# Shaping a minibinder against a Bacteroides sugar-nucleotide hydrolase

Our target was UDP-2,4-diacetamido-2,4,6-trideoxy-beta-L-altropyranose hydrolase from Bacteroides. The site was a broad surface formed mostly by loops, where exposed aromatic rings lay among polar and charged groups.

Target sequence: MTKRKIFFRADAGAQIGYGHFIRTLALADMLRDDFDCTFLTQSPSEYQQKEVEKVCPLVALPSDDSKFEKFIDCLKGEEIIVLDNYFYTSEYQKQIKEKGCKLVCIDDMHDKHYYADVVINHGLTDENLFDVEPYTRLCLGFDYALLRRPFIQVSNTVKLPNSWFISFGGTDFLNLTEKILKAIHDDPRVDSITVVIGDAYKYIENLKNYPKATIEKNLTAEEMADVMRKAQYAILPSSSVCIEALACRCKVAAGFFVSNQQPYHDEWSRNGFIWGLGNIAENIHSGIIDQLSESSLYVRVAFTNIVSKYIEIFKQL

We began with a three-helix minibinder of 65 residues: MAMTREQQEEFAARRYLDFLSFKLKNAKRRGGFTDNEKDAIEIVTEAFKDVMDNGADPQEFMDMF

Predicted structure:
């Protein structure tokens, strides 16, 4: 018997953060042994090409608007389609469904009607946020975390005392990375800081002023998990990177700097998963170290059976 | 029906308006913009103008957020 086909579609800009790409590829990696997986993305970078080829075949799409029609033209109707992007309107979803495909959408914004058979939001749990069809299955919260394989694996890594991890990915156009470094770097309770930046980060020269900080970019999934597992504390935006840090048992402080991060911040803070920093676009609180180092905010989040849950869900489609 | 460049520009415009609305709400509550906020508005505005006027990729603009 031939394995059923899954097409994973997540685009990223040439030099800006790979959040959609990373979490969609994580799902492909979970499913690659049970399904015939193909990943499709616009104008893939060398980094993207290397990461996808570890998991499944890659098909390059153009970066102009012809990409949408070209994707539809690839569909034969027997495929499962996974979409993760801003532009996949209700109408585009209908086009895919009309081909006969089963549709899975990964959501951030809960801002559209979904015709998908499955909607995944691994950060929120309130079903009332989602406008879906009666047949749609909602996969919500950390039970459905889209974790890359190294973050699911059990680790006996010993935490380095007084070690901190910082990543604000994408452009970090407010330079929150350096603002946080200024707030924590000179405290004697900080021994080391690992900073991960995106390709579009514009303030790299400023970071040379922080000798406790090691600057990294373009880490493999394995390298990122190793760095996070060694870190005792993390200061992060309220996005998917927090879920990775929680899987690595970091004590996490997180804030929001755009409106779409706030629902995640508020839910995770209310549930005690993170120390909520609030709107870090306005203020960076000077007391971060006191709050995290003295807190009992050690919540062991269970990430069990995620891979088997997703395999079963996709086999039922 | 494939999504057009114009439709993608509409997504970018909505994201840009949301960004400005969020900054204005915060500035109104606080009594003004910080220097960092002024810089952020300038950077995001220039990126948005590149999409609308200079053919820049809407995907890259959306990924700023």
């Amino acid at each position: 018997m031939t394995k059923r086909k899954i097409f994973f579609r997540a685009d990223a800009g040439a030099q800006i953060g790979y959040g959609h790409f990373i979490r969609t590829l994580a799902l492909a990696d979970m499913l690659r042994d049970d399904f015939d997986c193909t990943f499709l993305t616009q104008s893939p970078s060398e980094y993207q090409q290397k990461e996808v080829e570890k998991v499944c075949p890659l098909v390059a799409l153009p970066s102009d608007d012809s990409k949408f029609e070209k994707f539809i033209d690839c569909l034969k109707g027997e495929e499962i389609i996974v979409l993760d992007n801003y532009f996949y309107t209700s109408e585009y979803q209908k086009q895919i469904k009309e081909k006969g495909c089963k549709l899975v959408c990964i959501d951030d914004m809960h801002d559209k009607h979904y015709y998908a058979d499955v909607v995944i939001n691994h950060g929120l749990t309130d079903e009332n946020l989602f406008d879906v069809e009666p047949y749609t299955r909602l996969c919500l919260g950390f039970d459905y975390a889209l974790l890359r394989r190294p973050f699911i694996q059990v680790s006996n890594t010993v935490k380095l005392p007084n070690s901190w991890f910082i990543s604000f990915g994408g452009t970090d156009f407010l330079n929150l990375t350096e603002k946080i470094l200024k707030a924590i770097h000179d405290d004697p309770r900080v021994d080391s800081i690992t900073v991960v930046i995106g390709d579009a980060y514009k303030y790299i020269e400023n970071l040379k002023n922080y000798p406790k900080a090691t600057i990294e970019k373009n880490l493999t999934a394995e390298e990122m998990a190793d760095v996070m597992r060694k870190a005792q504390y993390a200061i992060l935006p309220s996005s998917s990177v927090c879920i990775e840090a929680l899987a690595c048992r970091c004590k996490v402080a997180a804030g929001f700097f755009v409106s779409n991060q706030q629902p995640y911040h508020d839910e995770w803070s209310r549930n005690g998963f993170i120390w909520g920093l609030g709107n870090i676009a306005e203020n960076i609180h000077s007391g971060i170290i006191d709050q995290l180092s003295e807190s009992s905010l050690y919540v062991r989040v269970a990430f069990t059976n995620i891979v088997s849950k997703y395999i079963e869900i996709f086999k039922q489609l | 029906m494939a999504m057009t460049r114009e439709q993608q520009e509409e997504f970018a415009a909505r994201r840009y308006l949301d960004f400005l609305s969020f900054k204005l709400k915060n500035a109104k509550r606080r009594g003004g913009f910080t220097d960092n906020e002024k810089d952020a508005i300038e950077i995001v505005t220039e990126a948005f103008k590149d999409v609308m006027d200079n053919g820049a990729d809407p995907q890259e603009f959306m990924d700023m957020f």

Nothing was measured in a lab; both the structures and the effect of each change were computed.

The binder's N-terminus and helix 1 ran from the target's Phe68 and Phe87 toward its Glu282. Helix 2 faced the target's Phe173, and helix 3 met its loops around Gly13 and Tyr86. A script chose mutations in the binder, and each mutant was compared with the working design, the best one up to that point.

## 1. Arg5 to Leu and Phe22 to Trp

Changing Arg5 to Leu and Phe22 to Trp, both in helix 1, was predicted to weaken binding. Arg5 had made a backbone hydrogen bond to the target's Asp65, while Phe22 had nestled against its Phe256, Val258, Ser259 and Asn279. The mutant could not be placed reliably on the target. The larger indole may have crowded that niche, but the two mutations could not be separated. We kept the starting design.

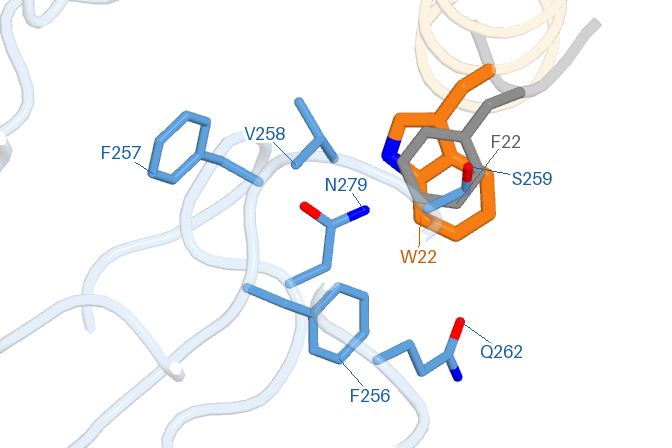
Phe22 to Trp near the target's Phe256, Val258, Ser259 and Asn279, with the old side chain gray, the new one orange and target residues blue. Dashes in these pictures mark polar contacts in a single prediction; only those that persist from model to model count as bonds in the text.

## 2. Gln8 to Met and Glu60 to Asp

Gln8 to Met in helix 1, with Glu60 to Asp in helix 3, was predicted to be advantageous. Met8 preserved the glutamine's contacts with the target's Phe68 and Phe87 and also reached its Asp65. A flexible, nonpolar chain plausibly suited those rings better than an amide. The shorter Asp60 lay against less of the target's Gly13–Ala14 loop but kept the hydrogen bond to the Ala14 backbone. Either could have helped, and both entered the working design.

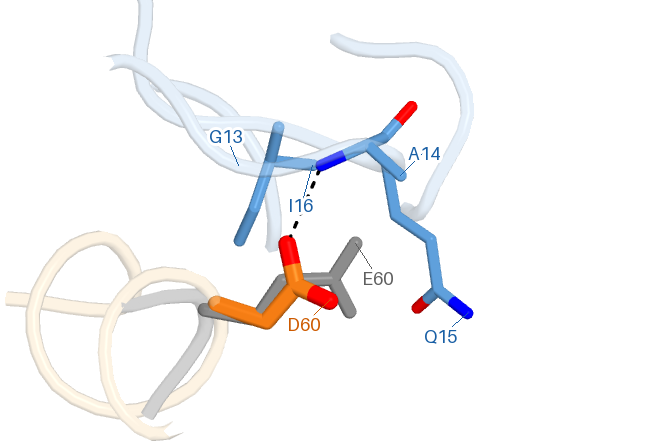
Glu60 to Asp beside the target's loop from Gly13 to Ile16.

## 3. Met8 to His and Arg29 to Lys

The helix 1 pair Met8 to His and Arg29 to Lys was predicted to weaken binding severely. Met8 had rested against the target's Asp65, Phe68 and Phe87, and Arg29 had formed a salt bridge with its Glu282. No trustworthy binding arrangement emerged for the mutant. Histidine is more polar and rigid than methionine, and lysine offers fewer hydrogen bonds than arginine, so either end of the helix might have suffered. We discarded the pair.

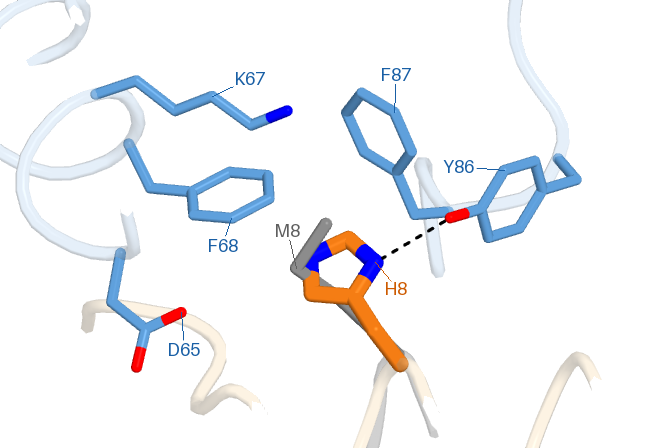
Met8 to His near the target's Asp65, Phe68 and Phe87.

## 4. Phe11 to Leu and Arg15 to Lys

Phe11 to Leu and Arg15 to Lys, a turn apart in helix 1, were together predicted to be highly damaging. Phe11 had leaned on the target's Tyr86, Phe87 and Thr89, whereas Arg15 had only grazed its Tyr86 and Met109. The mutant's position was too uncertain to read new contacts. Losing a ring from an aromatic cluster seemed the likelier cause, though that was an inference. The working design stayed as it was.

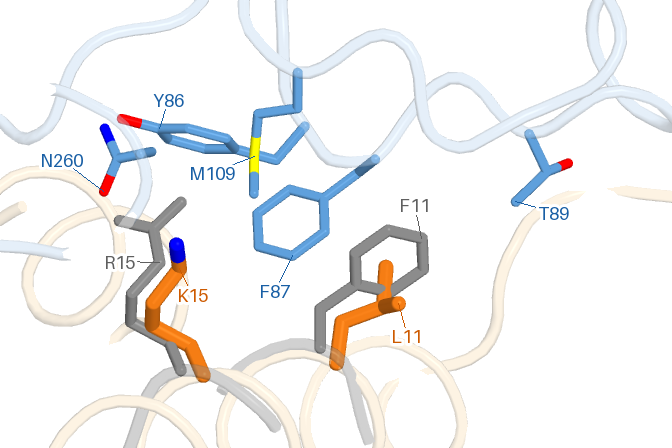
Phe11 to Leu and Arg15 to Lys, with the target's Tyr86, Phe87, Thr89, Met109 and Asn260.

## 5. Arg30 to Lys and Asp63 to Ser

With Arg30 to Lys in helix 1 and Asp63 to Ser in helix 3, predicted binding weakened. Lys30 still touched the target's Glu282, but the salt bridge was gone. Ser63 met the target's Ile16, giving up the aspartate's contact with Gly17 and its hydrogen bonds to Tyr86 and the Gly13 backbone. Gains elsewhere, including a hydrogen bond from binder Arg15 to target Asn260, apparently did not compensate. Neither mutation was kept.

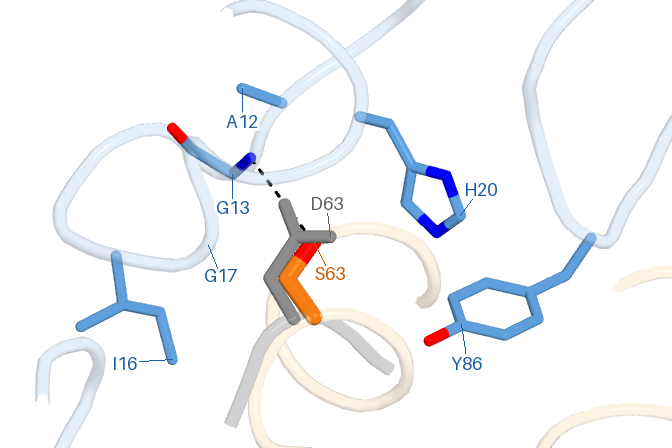
Asp63 to Ser among the target's Gly13, Ile16, Gly17 and Tyr86.

## 6. Thr4 to Ser

Thr4 to Ser, in the N-terminal loop, was predicted to be tolerated, with no real gain. Both residues merely brushed the target's Asp65, so the missing methyl group probably mattered little. A close approach of like charges, binder Glu37 and target Glu282, also disappeared without evident benefit. We retained threonine.

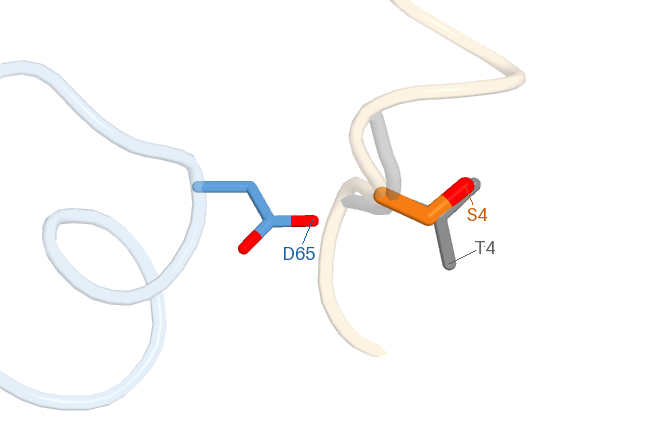
Thr4 to Ser next to the target's Asp65.

## 7. Asn36 to Asp

On its own, Asn36 to Asp in helix 2 was predicted to strengthen binding. The asparagine had made only glancing contact with the target's Leu174. The aspartate, nearly identical in shape but negatively charged, settled against the target's Lys179 and formed a salt bridge, the most likely source of the gain. Binder Met1 also gained a backbone hydrogen bond to target Gln95, and binder Glu37 no longer lay close to target Glu282. Asp36 joined the working design.

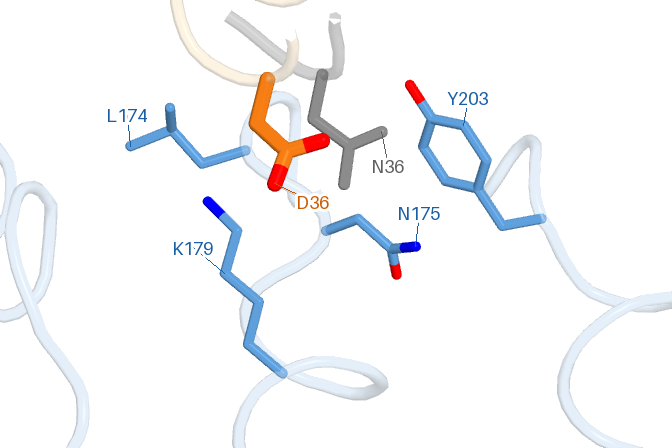
Asn36 to Asp near the target's Leu174 and Lys179.

## 8. Ala56 to Gly

Ala56 to Gly, in the loop before helix 3, left predicted binding essentially unchanged. Neither residue made lasting contact with the target, and an added touch between binder Asp63 and target Ile16 brought no clear advantage. We did not adopt this mutant.

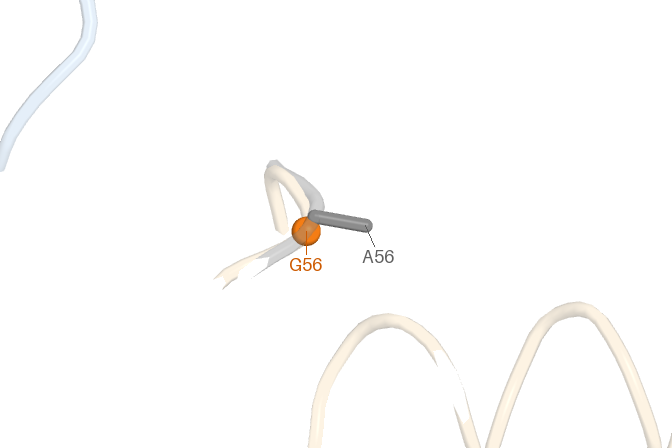
Ala56 to Gly, with no target residue close enough to be drawn.

## 9. Arg15 to Lys and Asn26 to Thr

Combining Arg15 to Lys with Asn26 to Thr, both in helix 1, was predicted to be advantageous. Lys15 stayed peripheral, skimming the target's Met109 and Asn260 instead of Tyr86 and Met109. Thr26 kept contact with the target's Glu282 but lost the asparagine's hydrogen bond to Asn279, and binder Met8 slipped away from target Asp65. These contacts did not explain the gain. We carried both forward, and the acceptance of Lys15 here added to the suspicion that Phe11 to Leu had hurt mutant 4.

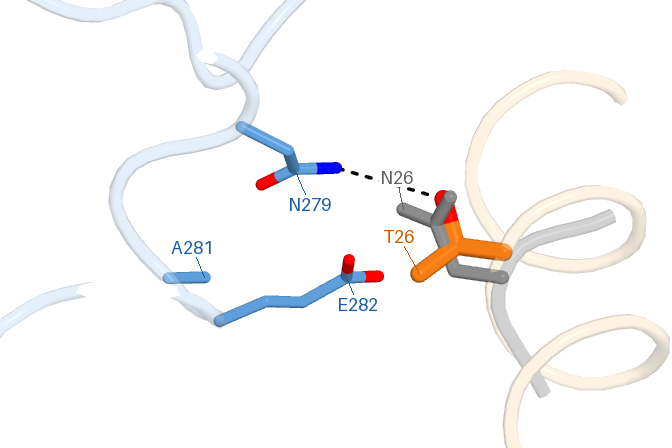
Asn26 to Thr beside the target's Asn279, Ala281 and Glu282.

## 10. Lys23 to Met and Ala56 to Gly

Predicted binding strengthened when Lys23 to Met in helix 1 accompanied Ala56 to Gly in the loop. Lys23 had lightly touched the target's Leu174 and Phe257, while Met23 grazed only Leu174. Gly56 remained away from the target, and binder Met8 regained target Asp65. Because the glycine alone had been neutral in an earlier design, methionine was the likelier contributor, perhaps by removing a charge near nonpolar side chains. Both were kept.

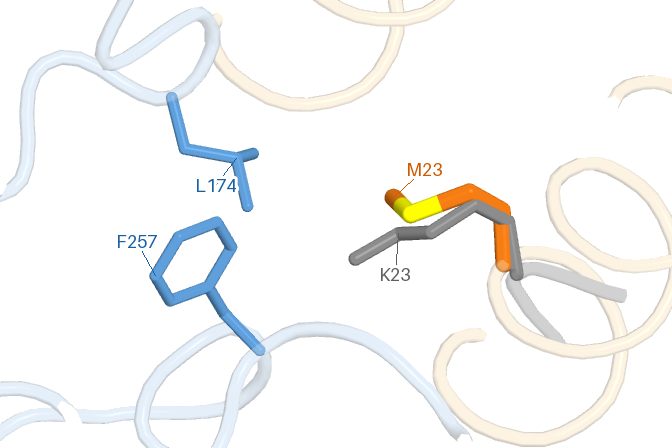
Lys23 to Met near the target's Leu174 and Phe257.

## 11. Arg14 to Glu

Arg14 to Glu, a charge reversal in helix 1, was predicted to be neutral. Neither side chain engaged the target consistently, which probably explained the indifference. The working design kept its arginine.

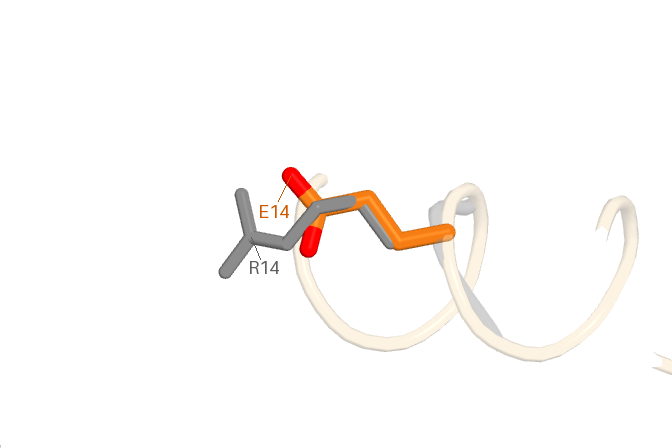
Arg14 to Glu, with no target residue within drawing distance.

## 12. Ile43 to Asp and Gln59 to Glu

Ile43 to Asp in helix 2, paired with Gln59 to Glu in helix 3, was predicted to be damaging. Ile43 had lain against the target's Phe173 and Lys202; Asp43 formed a salt bridge with the lysine but abandoned the ring. Glu59 gained a salt bridge to the target's Lys67 and kept a hydrogen bond to Asn85. However, it lost the bond to the target's Asp11 backbone and put a negative charge near that aspartate. Binder Met62 and Asp63 also lost their hydrogen bonds to target Tyr86. The new salt bridges apparently did not repay these losses, and we dropped the pair.

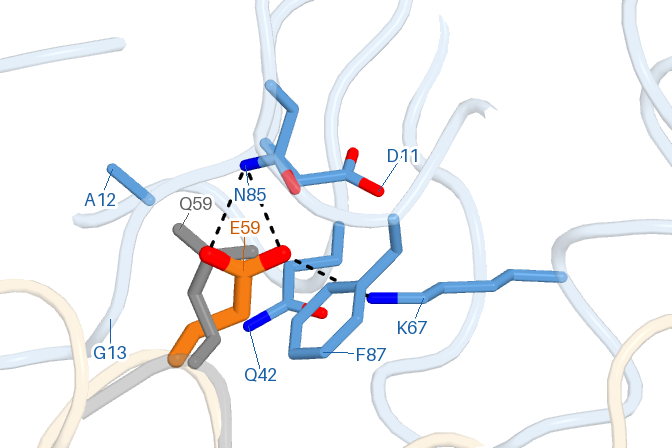
Gln59 to Glu among the target's Asp11, Gln42, Lys67, Asn85 and Phe87.

## 13. Glu37 to Leu and Lys38 to Leu

The neighboring helix 2 mutations Glu37 to Leu and Lys38 to Leu were predicted to strengthen binding. Leu37, like the glutamate, only skirted the target's Leu174 and Ala281, and position 38 had no steady contact before or after. Binder Arg30 gained close contact with target Glu282. Leucine may have suited the nonpolar neighbors or steadied the helix, but the contacts gave little explanation. Both leucines entered the working design.

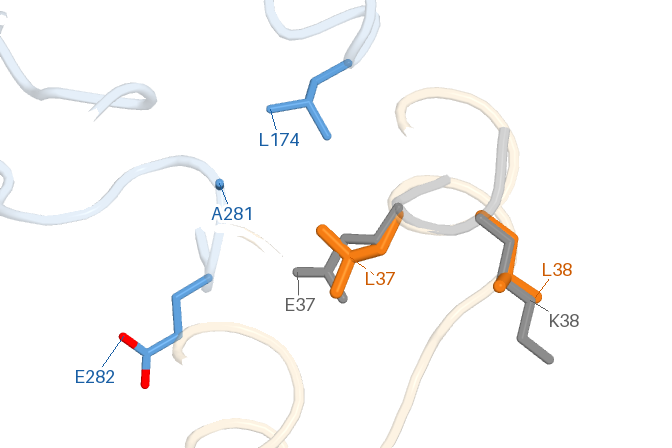
Glu37 to Leu and Lys38 to Leu, with the target's Leu174, Ala281 and Glu282.

## 14. Ala2 to Pro and Gln59 to Glu

Ala2 to Pro in the N-terminal loop, with Gln59 to Glu in helix 3, was predicted to be tolerated without improving anything. Pro2 lost the alanine's backbone hydrogen bond to the target's Gln95. Glu59 again traded the hydrogen bond to the target's Asp11 backbone for a salt bridge with Lys67 and a like-charge neighbor, while binder Asp63 lost its bond to target Tyr86. This outcome pointed toward Ile43 to Asp as the main cost in mutant 12, although neither mutant isolated it. We kept neither mutation.

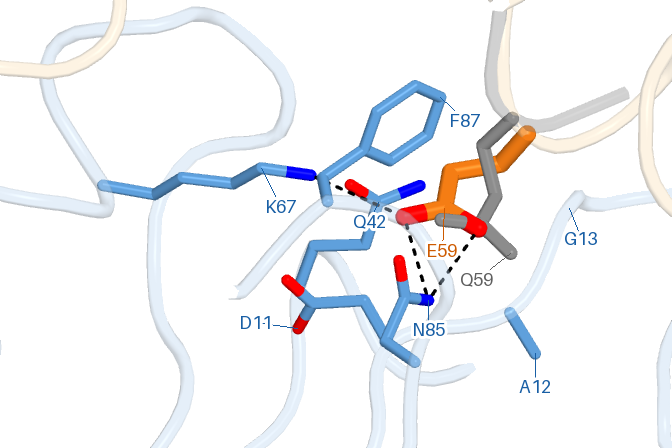
Gln59 to Glu with the target's Asp11, Lys67, Asn85 and Phe87.

## 15. Pro58 to Gly

Pro58 to Gly, at the start of helix 3, was predicted to weaken binding. Proline had just reached the target's Phe87, and glycine just reached Tyr86. The larger changes lay at the binder's N-terminus: Met3 left target Phe68, and Arg5 and Met8 left target Asp65. Binder Met1 and Met3 found new contacts along the target's Tyr86–Thr89 loop. Swapping a rigid residue for a flexible one may have let the binder shift. We retained proline.

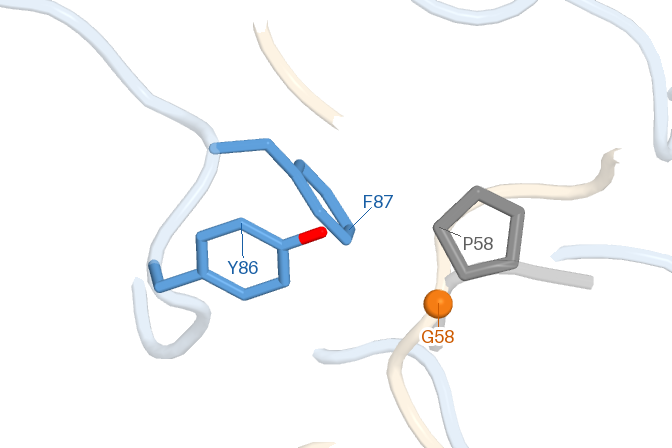
Pro58 to Gly near the target's Tyr86 and Phe87.

## What this target wants from a binder

The best design overall came from mutant 13: MAMTREQMEEFAARKYLDFLSFMLKTAKRRGGFTDDLLDAIEIVTEAFKDVMDNGGDPQDFMDMF

It carried Met8, Lys15, Met23, Thr26, Asp36, Leu37, Leu38, Gly56 and Asp60. Its modelled interface was confident, and it was predicted to bind far better than the starting design.

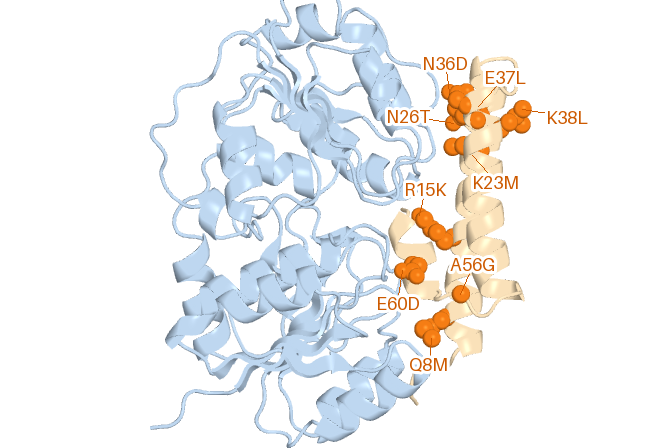
The final complex, with the target pale blue, the binder pale orange and the side chains that differ from the start as orange spheres.

The predictions favored nonpolar side chains over the target's exposed rings. Binder Met3, Met8, Phe11 and Met62 gathered around target Phe87. Binder Phe19, Ala40, Ile43, Val44 and Phe65 covered target Phe173, and binder Phe22 fitted beside the target's Phe256–Ser259 stretch.

Around those patches, the predictions favored well-placed polar partners: an aspartate at binder position 36 for target Lys179, and arginines at 29 and 30 for target Glu282. Binder Asp60 and Asp63 hydrogen-bonded to the backbone of the target's Gly13–Ala14 loop. Binder Gln59 bonded to target Asp11 and Asn85, and glutamate there offered no evident advantage. Binder positions 4, 14 and 56 appeared permissive.

The predictions argued against glycine in place of binder Pro58. With less certainty, since these mutations came in pairs, they also discouraged shrinking Phe11, enlarging Phe22, putting histidine at 8, shortening Asp63, replacing Arg29 or Arg30 with lysine, and trading Ile43's aromatic contact for a salt bridge.